User: What chemical problem does this site on a bacterial dTTP/UTP pyrophosphatase pose for a 63-residue minibinder?

Target: MSKFILASASPRRQALLSQLGTPFTVLPADIDERHHAGEVPRDYVMRMSRTKAEHVAQQYPEAWVLGADTIVTIDERILGKPKDAADAAAMLRSLSGRVHDVMTGLALVHHGQGYEALETVSTRIYFRSLSEADISTYIAAKKPFDKAGAYAIQDQDGVFVEQYEGCYTNVVGLPLQRTAAMLRDAGFSLSDT

Starting binder: SAADEYSRIRVQVIVLGHEKDFLLNKVAAGGYVSEHDAAMLRKKARQKEELMEAYRDWLRRNQ

Co-folded model of the target and the binder:
Amino acid sequence: MSKFILASASPRRQALLSQLGTPFTVLPADIDERHHAGEVPRDYVMRMSRTKAEHVAQQYPEAWVLGADTIVTIDERILGKPKDAADAAAMLRSLSGRVHDVMTGLALVHHGQGYEALETVSTRIYFRSLSEADISTYIAAKKPFDKAGAYAIQDQDGVFVEQYEGCYTNVVGLPLQRTAAMLRDAGFSLSDT
Amino acid sequence: SAADEYSRIRVQVIVLGHEKDFLLNKVAAGGYVSEHDAAMLRKKARQKEELMEAYRDWLRRNQ
């Protein structure tokens, strides 16, 4: 059986992927993640997930590689990981009381087989209105500097998110149903517990 | 195929577990639980039980 690599450092993606019952190893991809001016969010997240998968797959051409990238988008803007507490607060203010999308790009690659599958998954998020105290307390307590849009649906215990439409695990970091379908289509066995 | 259907049911059960945990954590964090949230919890609990029964039936047929 070919080796399977997750090209992501995200602990949440690792935990989610492990629930599918197929063994994998982790090898984070160190790539240039800069957003290009004018690049639409869907194209950016697809480029990121594909680039991460290809970066690792070139090093391990006989392995299956899953790349993923998750963004928060509002008004065609991309909110990546905040640089610091001030950036995190600005992101949360821009999401407060509004609707935004969480979008994940998925890339499954096998370099030696010339295999590539690409998907994008979006979930709509409804944020309640946030006070400055809500924002400052959250940032101090959760330190959301490794999270797109400066929040995680799990870390806030649902306090900011009133509801969502679409795939919940996408918001956590990996859309499990679509990931499982991609893996099954590539011939993975997911029936093992 | 039967193996594919089993895999889909298993993944759906995992996903429902996450969705249920989100709603329960919202309640535990002192958030308001609307009638809509309560209805969604009941619906997801019922869906999970239905999927678990389909899974048990599949196991019985494939022993």
């Amino acid at each position: 059986m070919s080796k399977f690599i997750l090209a992501s450092a995200s602990p949440r993606r690792q935990a989610l992927l492990s629930q599918l019952g197929t063994p994998f190893t982790v090898l984070p991809a160190d790539i240039d993640e800069r957003h290009h001016a004018g690049e639409v969010p869907r194209d950016y997240v697809m480029r990121m997930s594909r680039t991460k998968a290809e970066h690792v797959a070139q090093q391990y051409p006989e392995a299956w590689v899953l790349g993923a990238d998750t963004i928060v988008t509002i008004d065609e803007r991309i909110l990546g990981k905040p640089k610091d507490a001030a950036d995190a607060a600005a992101m949360l203010r821009s999401l407060s009381g509004r609707v935004h999308d969480v979008m994940t790009g998925l890339a499954l690659v096998h370099h030696g087989q010339g295999y590539e599958a690409l998907e994008t998954v979006s979930t709509r998020i409804y944020f309640r209105s946030l006070s400055e105290a809500d924002i400052s307390t959250y940032i101090a307590a959760k330190k959301p500097f490794d999270k797109a849009g400066a929040y995680a649906i799990q870390d806030q215990d649902g306090v900011f998110v009133e509801q969502y439409e679409g795939c919940y695990t996408n918001v956590v970091g990996l859309p499990l149903q679509r990931t499982a379908a991609m893996l099954r289509d590539a011939g993975f066995s997911l029936s093992d517990t | 195929s039967a193996a594919d259907e089993y895999s889909r049911i298993r993944v759906q059960v995992i996903v429902l577990g996450h969705e249920k945990d989100f709603l329960l954590n919202k309640v535990a964090a002192g958030g308001y639980v609307s009638e809509h949230d309560a209805a969604m919890l009941r619906k997801k609990a019922r869906q999970k039980e239905e999927l678990m029964e389909a899974y048990r039936d599949w196991l019985r047929r494939n022993q």

Model: The site mixes leucines, valines and tyrosines with glutamines, charged groups and exposed backbone. A binder has to cover the oily parts while replacing the hydrogen bonds that the polar parts make with water. All structures and binding effects here are computed predictions, not measurements.

User: Round one changes the binder's Tyr6 to Phe and Ala29 to Asp. They rest against target Ser191 and Asp157, respectively. What happens?

Model: The predicted effect is neutral, so neither is kept. Phe6 still meets Ser191. Asp29 hydrogen-bonds to the backbone of target Gly158 and Val159, but repulsion from Asp157 may cancel that benefit.

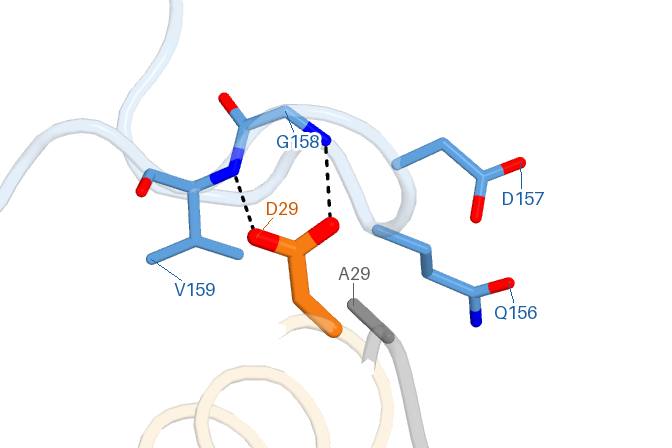
Ala29 to Asp beside target residues Gln156 to Val159, with the old side chain gray, the new one orange and the target blue. Throughout, dashed lines are the polar contacts of just the one model drawn; the discussion ignores those that don't recur across predictions.

User: What about His36 to Tyr, on the binder's second helix? The histidine grazes target Gln163.

Model: The modelled interaction holds steady, and His36 stays. Tyrosine lies more fully against Gln163, but this contact seems to add little.

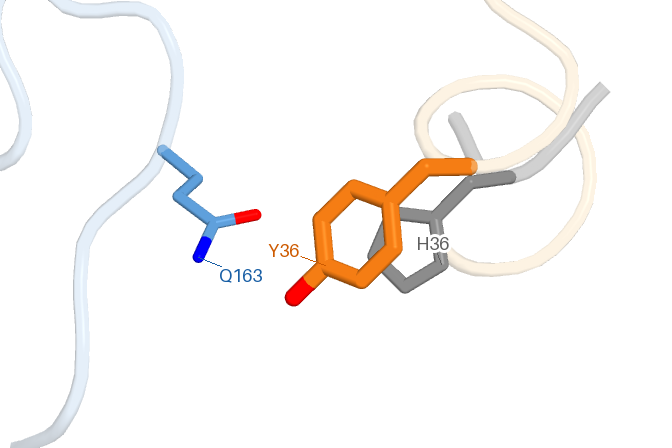
His36 to Tyr beside target Gln163.

User: And Gln12 to Asp, on the first helix, where the glutamine just brushes target Gln177?

Model: This is predicted to boost binding, and it becomes the best design so far. Asp12 hydrogen-bonds to Gln177, probably because its short carboxylate is well placed to accept from the amide. Binder Asp4 also settles against target Arg184.

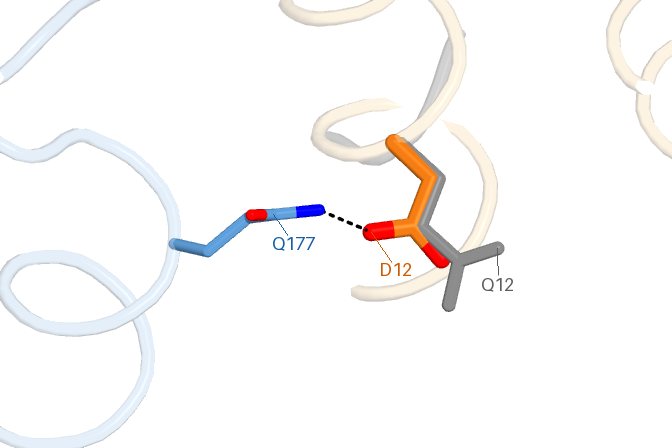
Gln12 to Asp beside target Gln177.

User: Round four combines Val15 to Tyr, Phe22 to Asp and Ala29 to Met. Val15 touches target Leu176 and Gln177, Phe22 sits among Ile153, Val161, Tyr164 and Tyr168, and Ala29 meets Val159.

Model: The modelled interaction gets much weaker, with no reliable placement of the binder, so all are dropped. Putting a charge into Phe22's oily surroundings is a plausible cause, though Tyr15 could also crowd its neighbors.

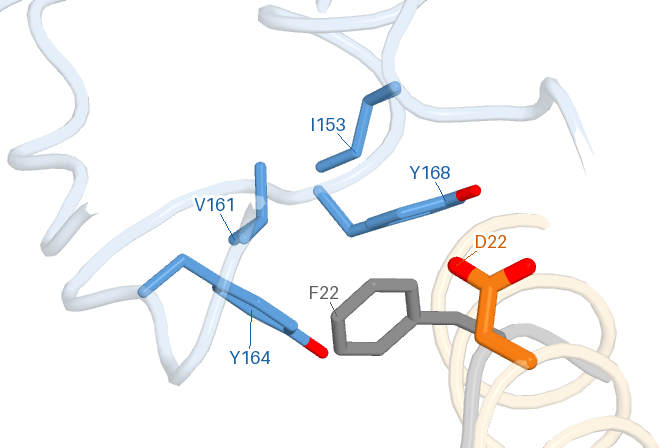
Phe22 to Asp, overlaid on the earlier pose, with target Ile153, Val161, Tyr164 and Tyr168.

User: How do Arg8 to Asn, Ile14 to Leu and Glu19 to Phe fare? Arg8 skims target Arg184, Ile14 leans on target Gln19, and the binder's Glu19 hydrogen-bonds to Tyr164 and touches Tyr168.

Model: The predicted effect is strongly negative, and they are discarded. No dependable pose emerges. Phenylalanine cannot make Glu19's hydrogen bond, which may matter, but the substitutions cannot be judged separately.

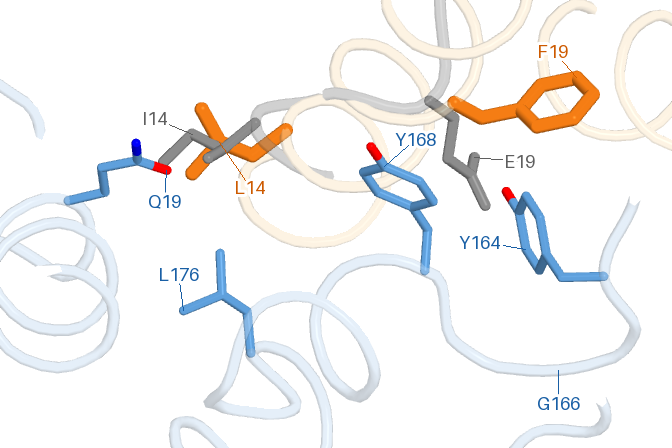
Glu19 to Phe and Ile14 to Leu near target Gln19, Tyr164, Tyr168 and Leu176.

User: Next come Arg10 to Lys, Val15 to Leu and Ala29 to Trp. Arg10 hydrogen-bonds to the backbone of target Gln19 and Leu20, while Val15 and Ala29 sit as before.

Model: Together they are predicted to diminish binding and are not kept. Lys10 gains a salt bridge with target Asp192 but loses the Leu20 bond. Leu15 trades Leu176 for Thr169, and Trp29 rests on Val159. Binder Val11, Glu19 and Lys26 also lose contacts, suggesting that the helix sits less well.

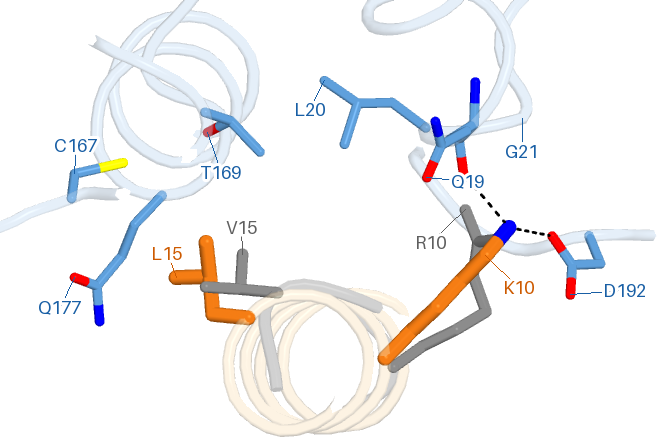
Arg10 to Lys and Val15 to Leu near target Gln19, Leu20, Thr169, Gln177 and Asp192.

User: What of Asp4 to Ser, Asp12 to Glu and Ile14 to Gln? The old residues meet target Arg184, Gln177 and Gln19, respectively.

Model: The modelled interaction gets far weaker, so the set is dropped. Glu12 keeps the Gln177 hydrogen bond, but Ser4 and Gln14 hardly reach their partners, and binder Lys26 leaves target Glu162. Losing an acid near Arg184 and isoleucine's nonpolar surface could both contribute.

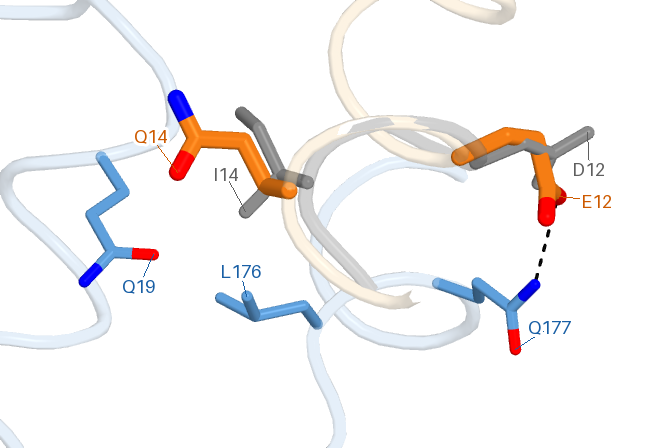
Asp12 to Glu and Ile14 to Gln near target Gln19, Leu176 and Gln177.

User: Round eight makes Leu24 to Glu, Leu41 to Met and Gln47 to Glu. None of these positions has a lasting target contact.

Model: The predicted effect is positive, and all three join Asp12 in the best design so far. The new residues make no steady contact either, so the interface does not explain the gain. The binder's own fold or charge might.

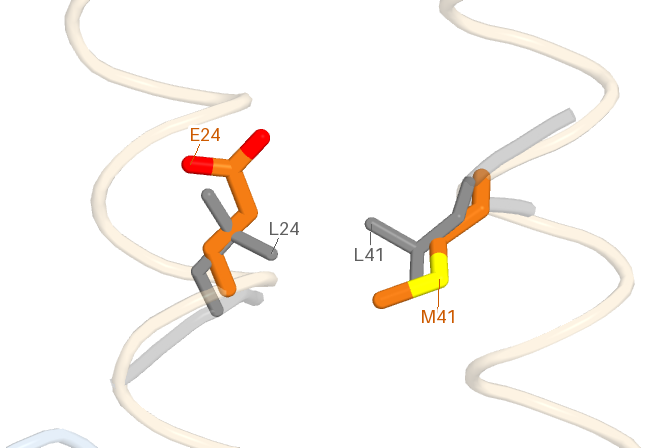
Leu24 to Glu and Leu41 to Met, with no target residue close enough to draw.

User: Binder Arg8 now lies against target Arg184, a like charge. What does Arg8 to Tyr do?

Model: It is predicted to diminish binding, so Arg8 stays. Tyr8 hydrogen-bonds to Arg184, but binder Asp4 loses that partner and Tyr6 loses target Ser191. The ring may gain its bond at its neighbors' expense.

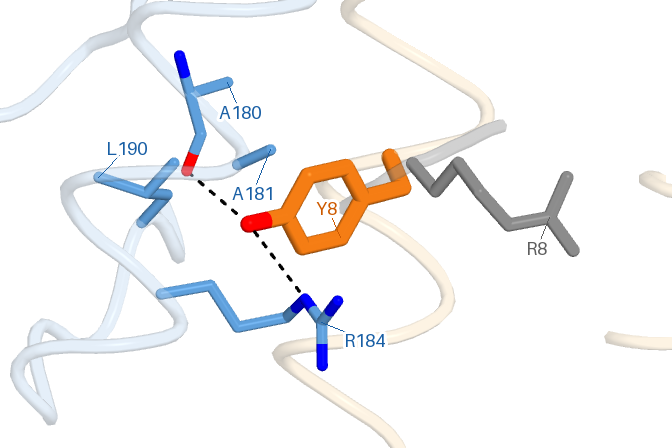
Arg8 to Tyr near target Ala180, Ala181, Arg184 and Leu190.

User: And Ala3 to Gly, where the alanine only grazes target Ser191?

Model: Predicted binding is essentially unchanged, and Ala3 remains. Glycine loses the faint contact, which apparently matters little.

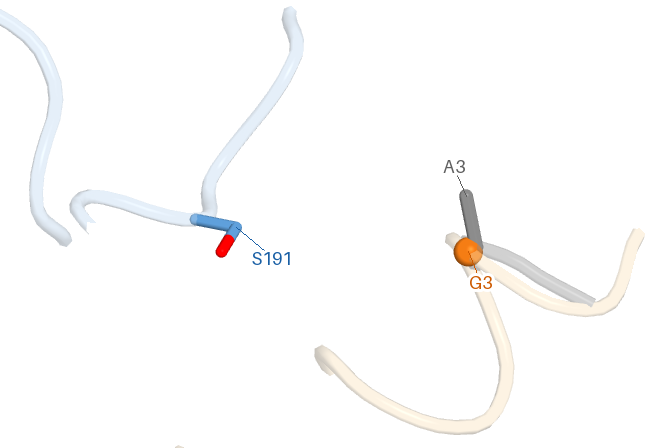
Ala3 to Gly beside target Ser191.

User: Consider Tyr6 to Asp, Val11 to Asn and Ile14 to Glu. Tyr6 touches target Ser191, Val11 nestles among Leu20, Leu176, Gln177 and Ala180, and Ile14 touches Gln19.

Model: The modelled interaction gets much weaker, with no trustworthy pose, and none is retained. Each substitution replaces nonpolar surface with a polar group. Asn11 looks especially costly among leucines, although nothing isolates it.

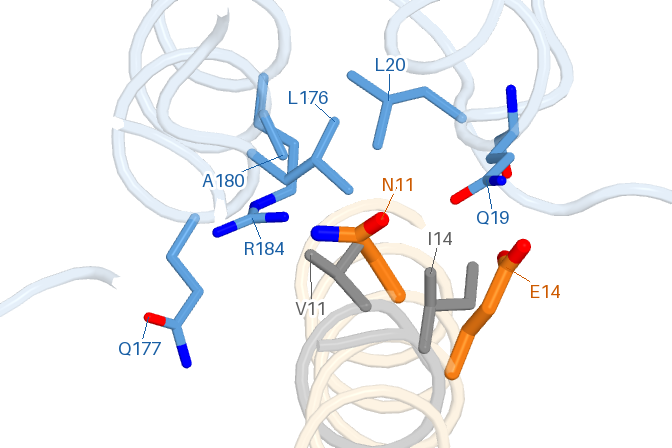
Val11 to Asn and Ile14 to Glu, overlaid on the earlier pose, near target Gln19, Leu20, Leu176, Gln177 and Ala180.

User: Round twelve pairs Val15 to Lys with Ala29 to Trp. Val15 contacts target Leu176 and Gln177, and Ala29 now only skims Val159.

Model: The pair is predicted to diminish binding sharply and is dropped. The binder finds no convincing position. Since Trp29 still allows a pose in round six, suspicion falls on Lys15, which would put a long, charged side chain beside Leu176.

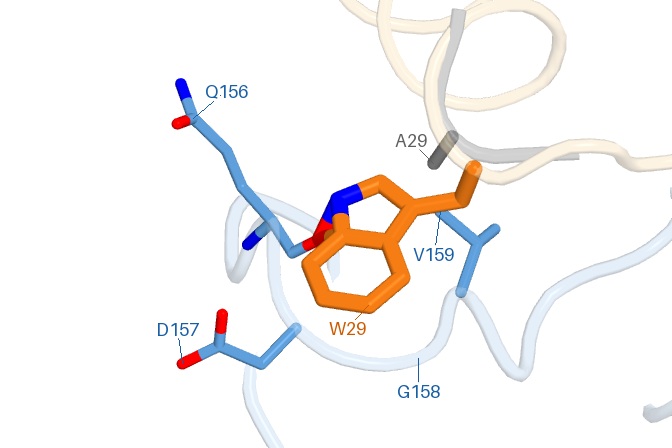
Ala29 to Trp beside target residues Gln156 to Val159.

User: What about Lys26 to Arg alone? The lysine rests on target Glu162.

Model: The predicted effect is strongly negative, so Lys26 stays. Arg26 touches target Val159 and Glu162 and hydrogen-bonds to the backbone of Val161 and Glu162. Those contacts look favorable and do not explain the loss.

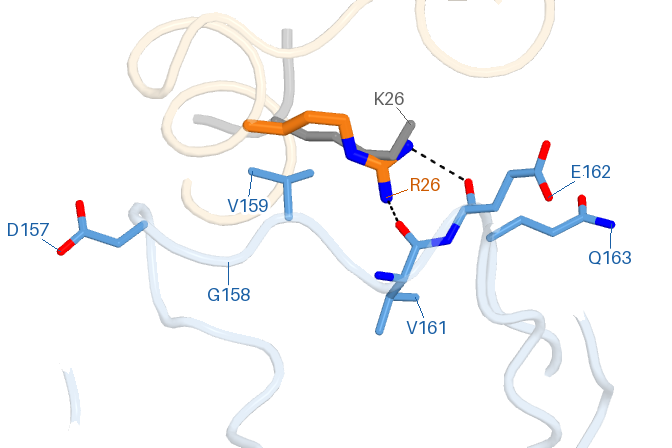
Lys26 to Arg near target Val159, Val161 and Glu162.

User: And Arg10 to His? Here the arginine hydrogen-bonds to the backbone of target Gln19, Leu20 and Leu190.

Model: The modelled interaction gets far weaker, and Arg10 is retained. His10 only brushes Gln19, and binder Tyr6 loses target Ser191. Histidine probably lacks the reach and spread of donors needed to span those carbonyls, which also fits lysine's partial bonding in round six.

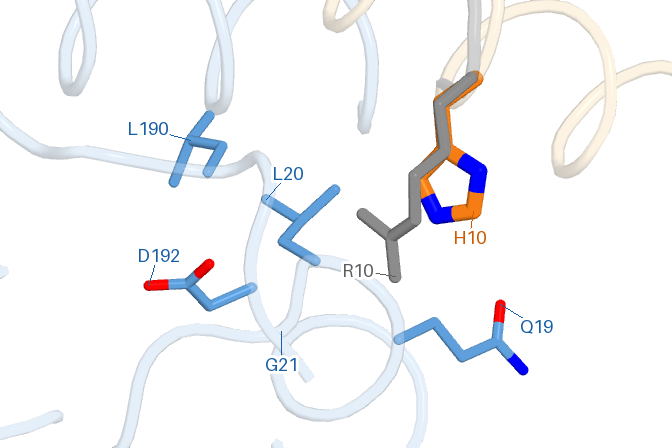
Arg10 to His near target Gln19, Leu20 and Leu190.

User: Round fifteen makes Gly30 to Pro, in the binder's loop, and Lys43 to Leu, in its second helix. Neither position steadily touches the target.

Model: They are predicted to boost binding, and both enter the best design so far. Neither new residue makes a steady contact, but others shift. Binder Asn25 meets target Asp155, and Lys26 trades Glu162 for hydrogen bonds to the backbone of Val159 and Val161. Binder Tyr6 and His36 lose Ser191 and Gln163, respectively. Proline may stiffen the loop, though Leu43 could contribute as well.

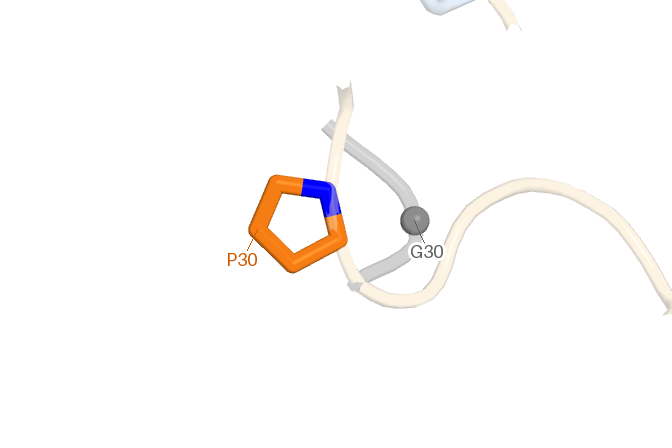
Gly30 to Pro, with the old binder overlaid on the new pose and no target residue close enough to draw.

User: How does Ala28 to Ser do? The alanine lightly touches target Gln156.

Model: The predicted effect is negligible, so Ala28 stays. Serine touches Gln156 just as lightly, and its hydroxyl finds no target partner.

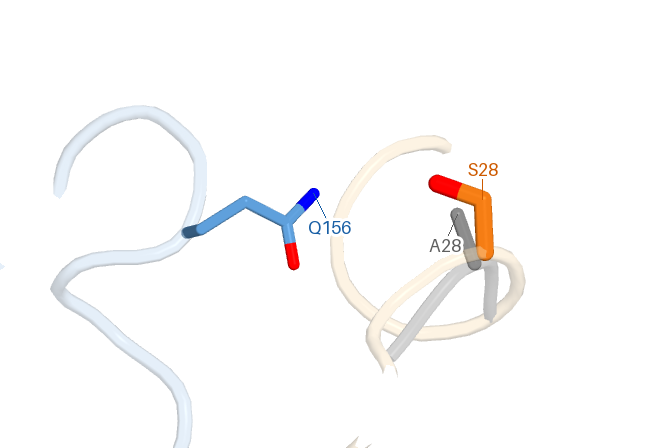
Ala28 to Ser beside target Gln156.

User: And His36 to Tyr with Glu47 to Gln, when neither position holds a steady target contact?

Model: The modelled interaction stays about the same, and neither is adopted. Both remain clear of the target, while binder Tyr32 loses target Phe160. This hints that Glu47's charge is not essential to round eight's gain.

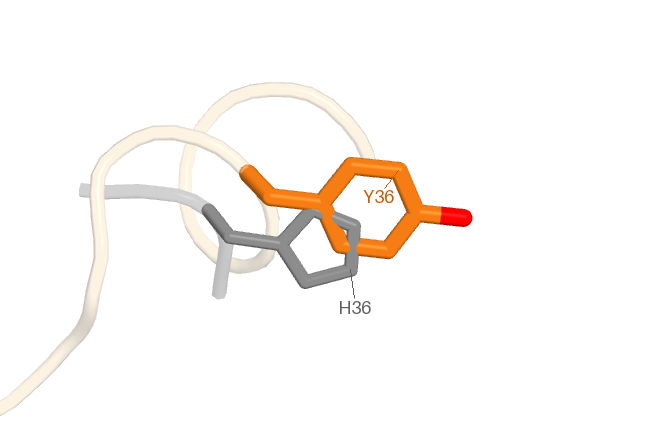
His36 to Tyr, with no target residue close enough to draw.

User: Which design is best overall?

Model: The one from round fifteen, carrying Gln12 to Asp, Leu24 to Glu, Gly30 to Pro, Leu41 to Met, Lys43 to Leu and Gln47 to Glu. Its modelled interaction is much stronger than the starting design's, and its interface is predicted with confidence.

Final binder: SAADEYSRIRVDVIVLGHEKDFLENKVAAPGYVSEHDAAMMRLKAREKEELMEAYRDWLRRNQ

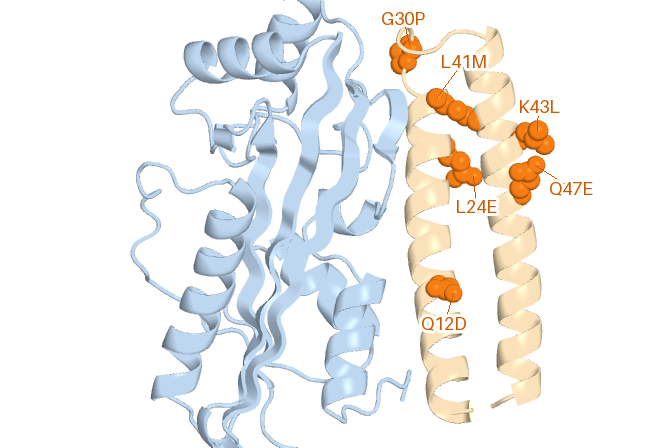
The whole final complex, with the target pale blue, the binder pale orange and side chains that differ from the start as orange spheres.

User: So what does this target want from a binder?

Model: The predictions favor a first helix with a nonpolar face: compact Val11 and Val15 at target Leu176 and Gln177, Ile14 against Gln19, and aromatic Phe22 among Ile153, Val161, Tyr164 and Tyr168. The evidence for these comes only from combined substitutions.

Single substitutions support the polar positions more directly. They favor arginine at binder position 10 for the backbone around target Leu20, aspartate at 12 for Gln177, lysine over arginine at 26, and arginine over tyrosine at 8. Binder Asp4 and Ser7 also meet target Arg184, His18 and Glu19 lie on Tyr168, and Tyr32 covers Val159 and Phe160, though none is tested alone.

Changes away from the interface can improve predicted binding too, as the pairing of Pro30 and Leu43 shows. The predictions argue against putting polar or bulky groups on the nonpolar face, shortening Arg10, or assuming that an extra hydrogen bond makes a better design.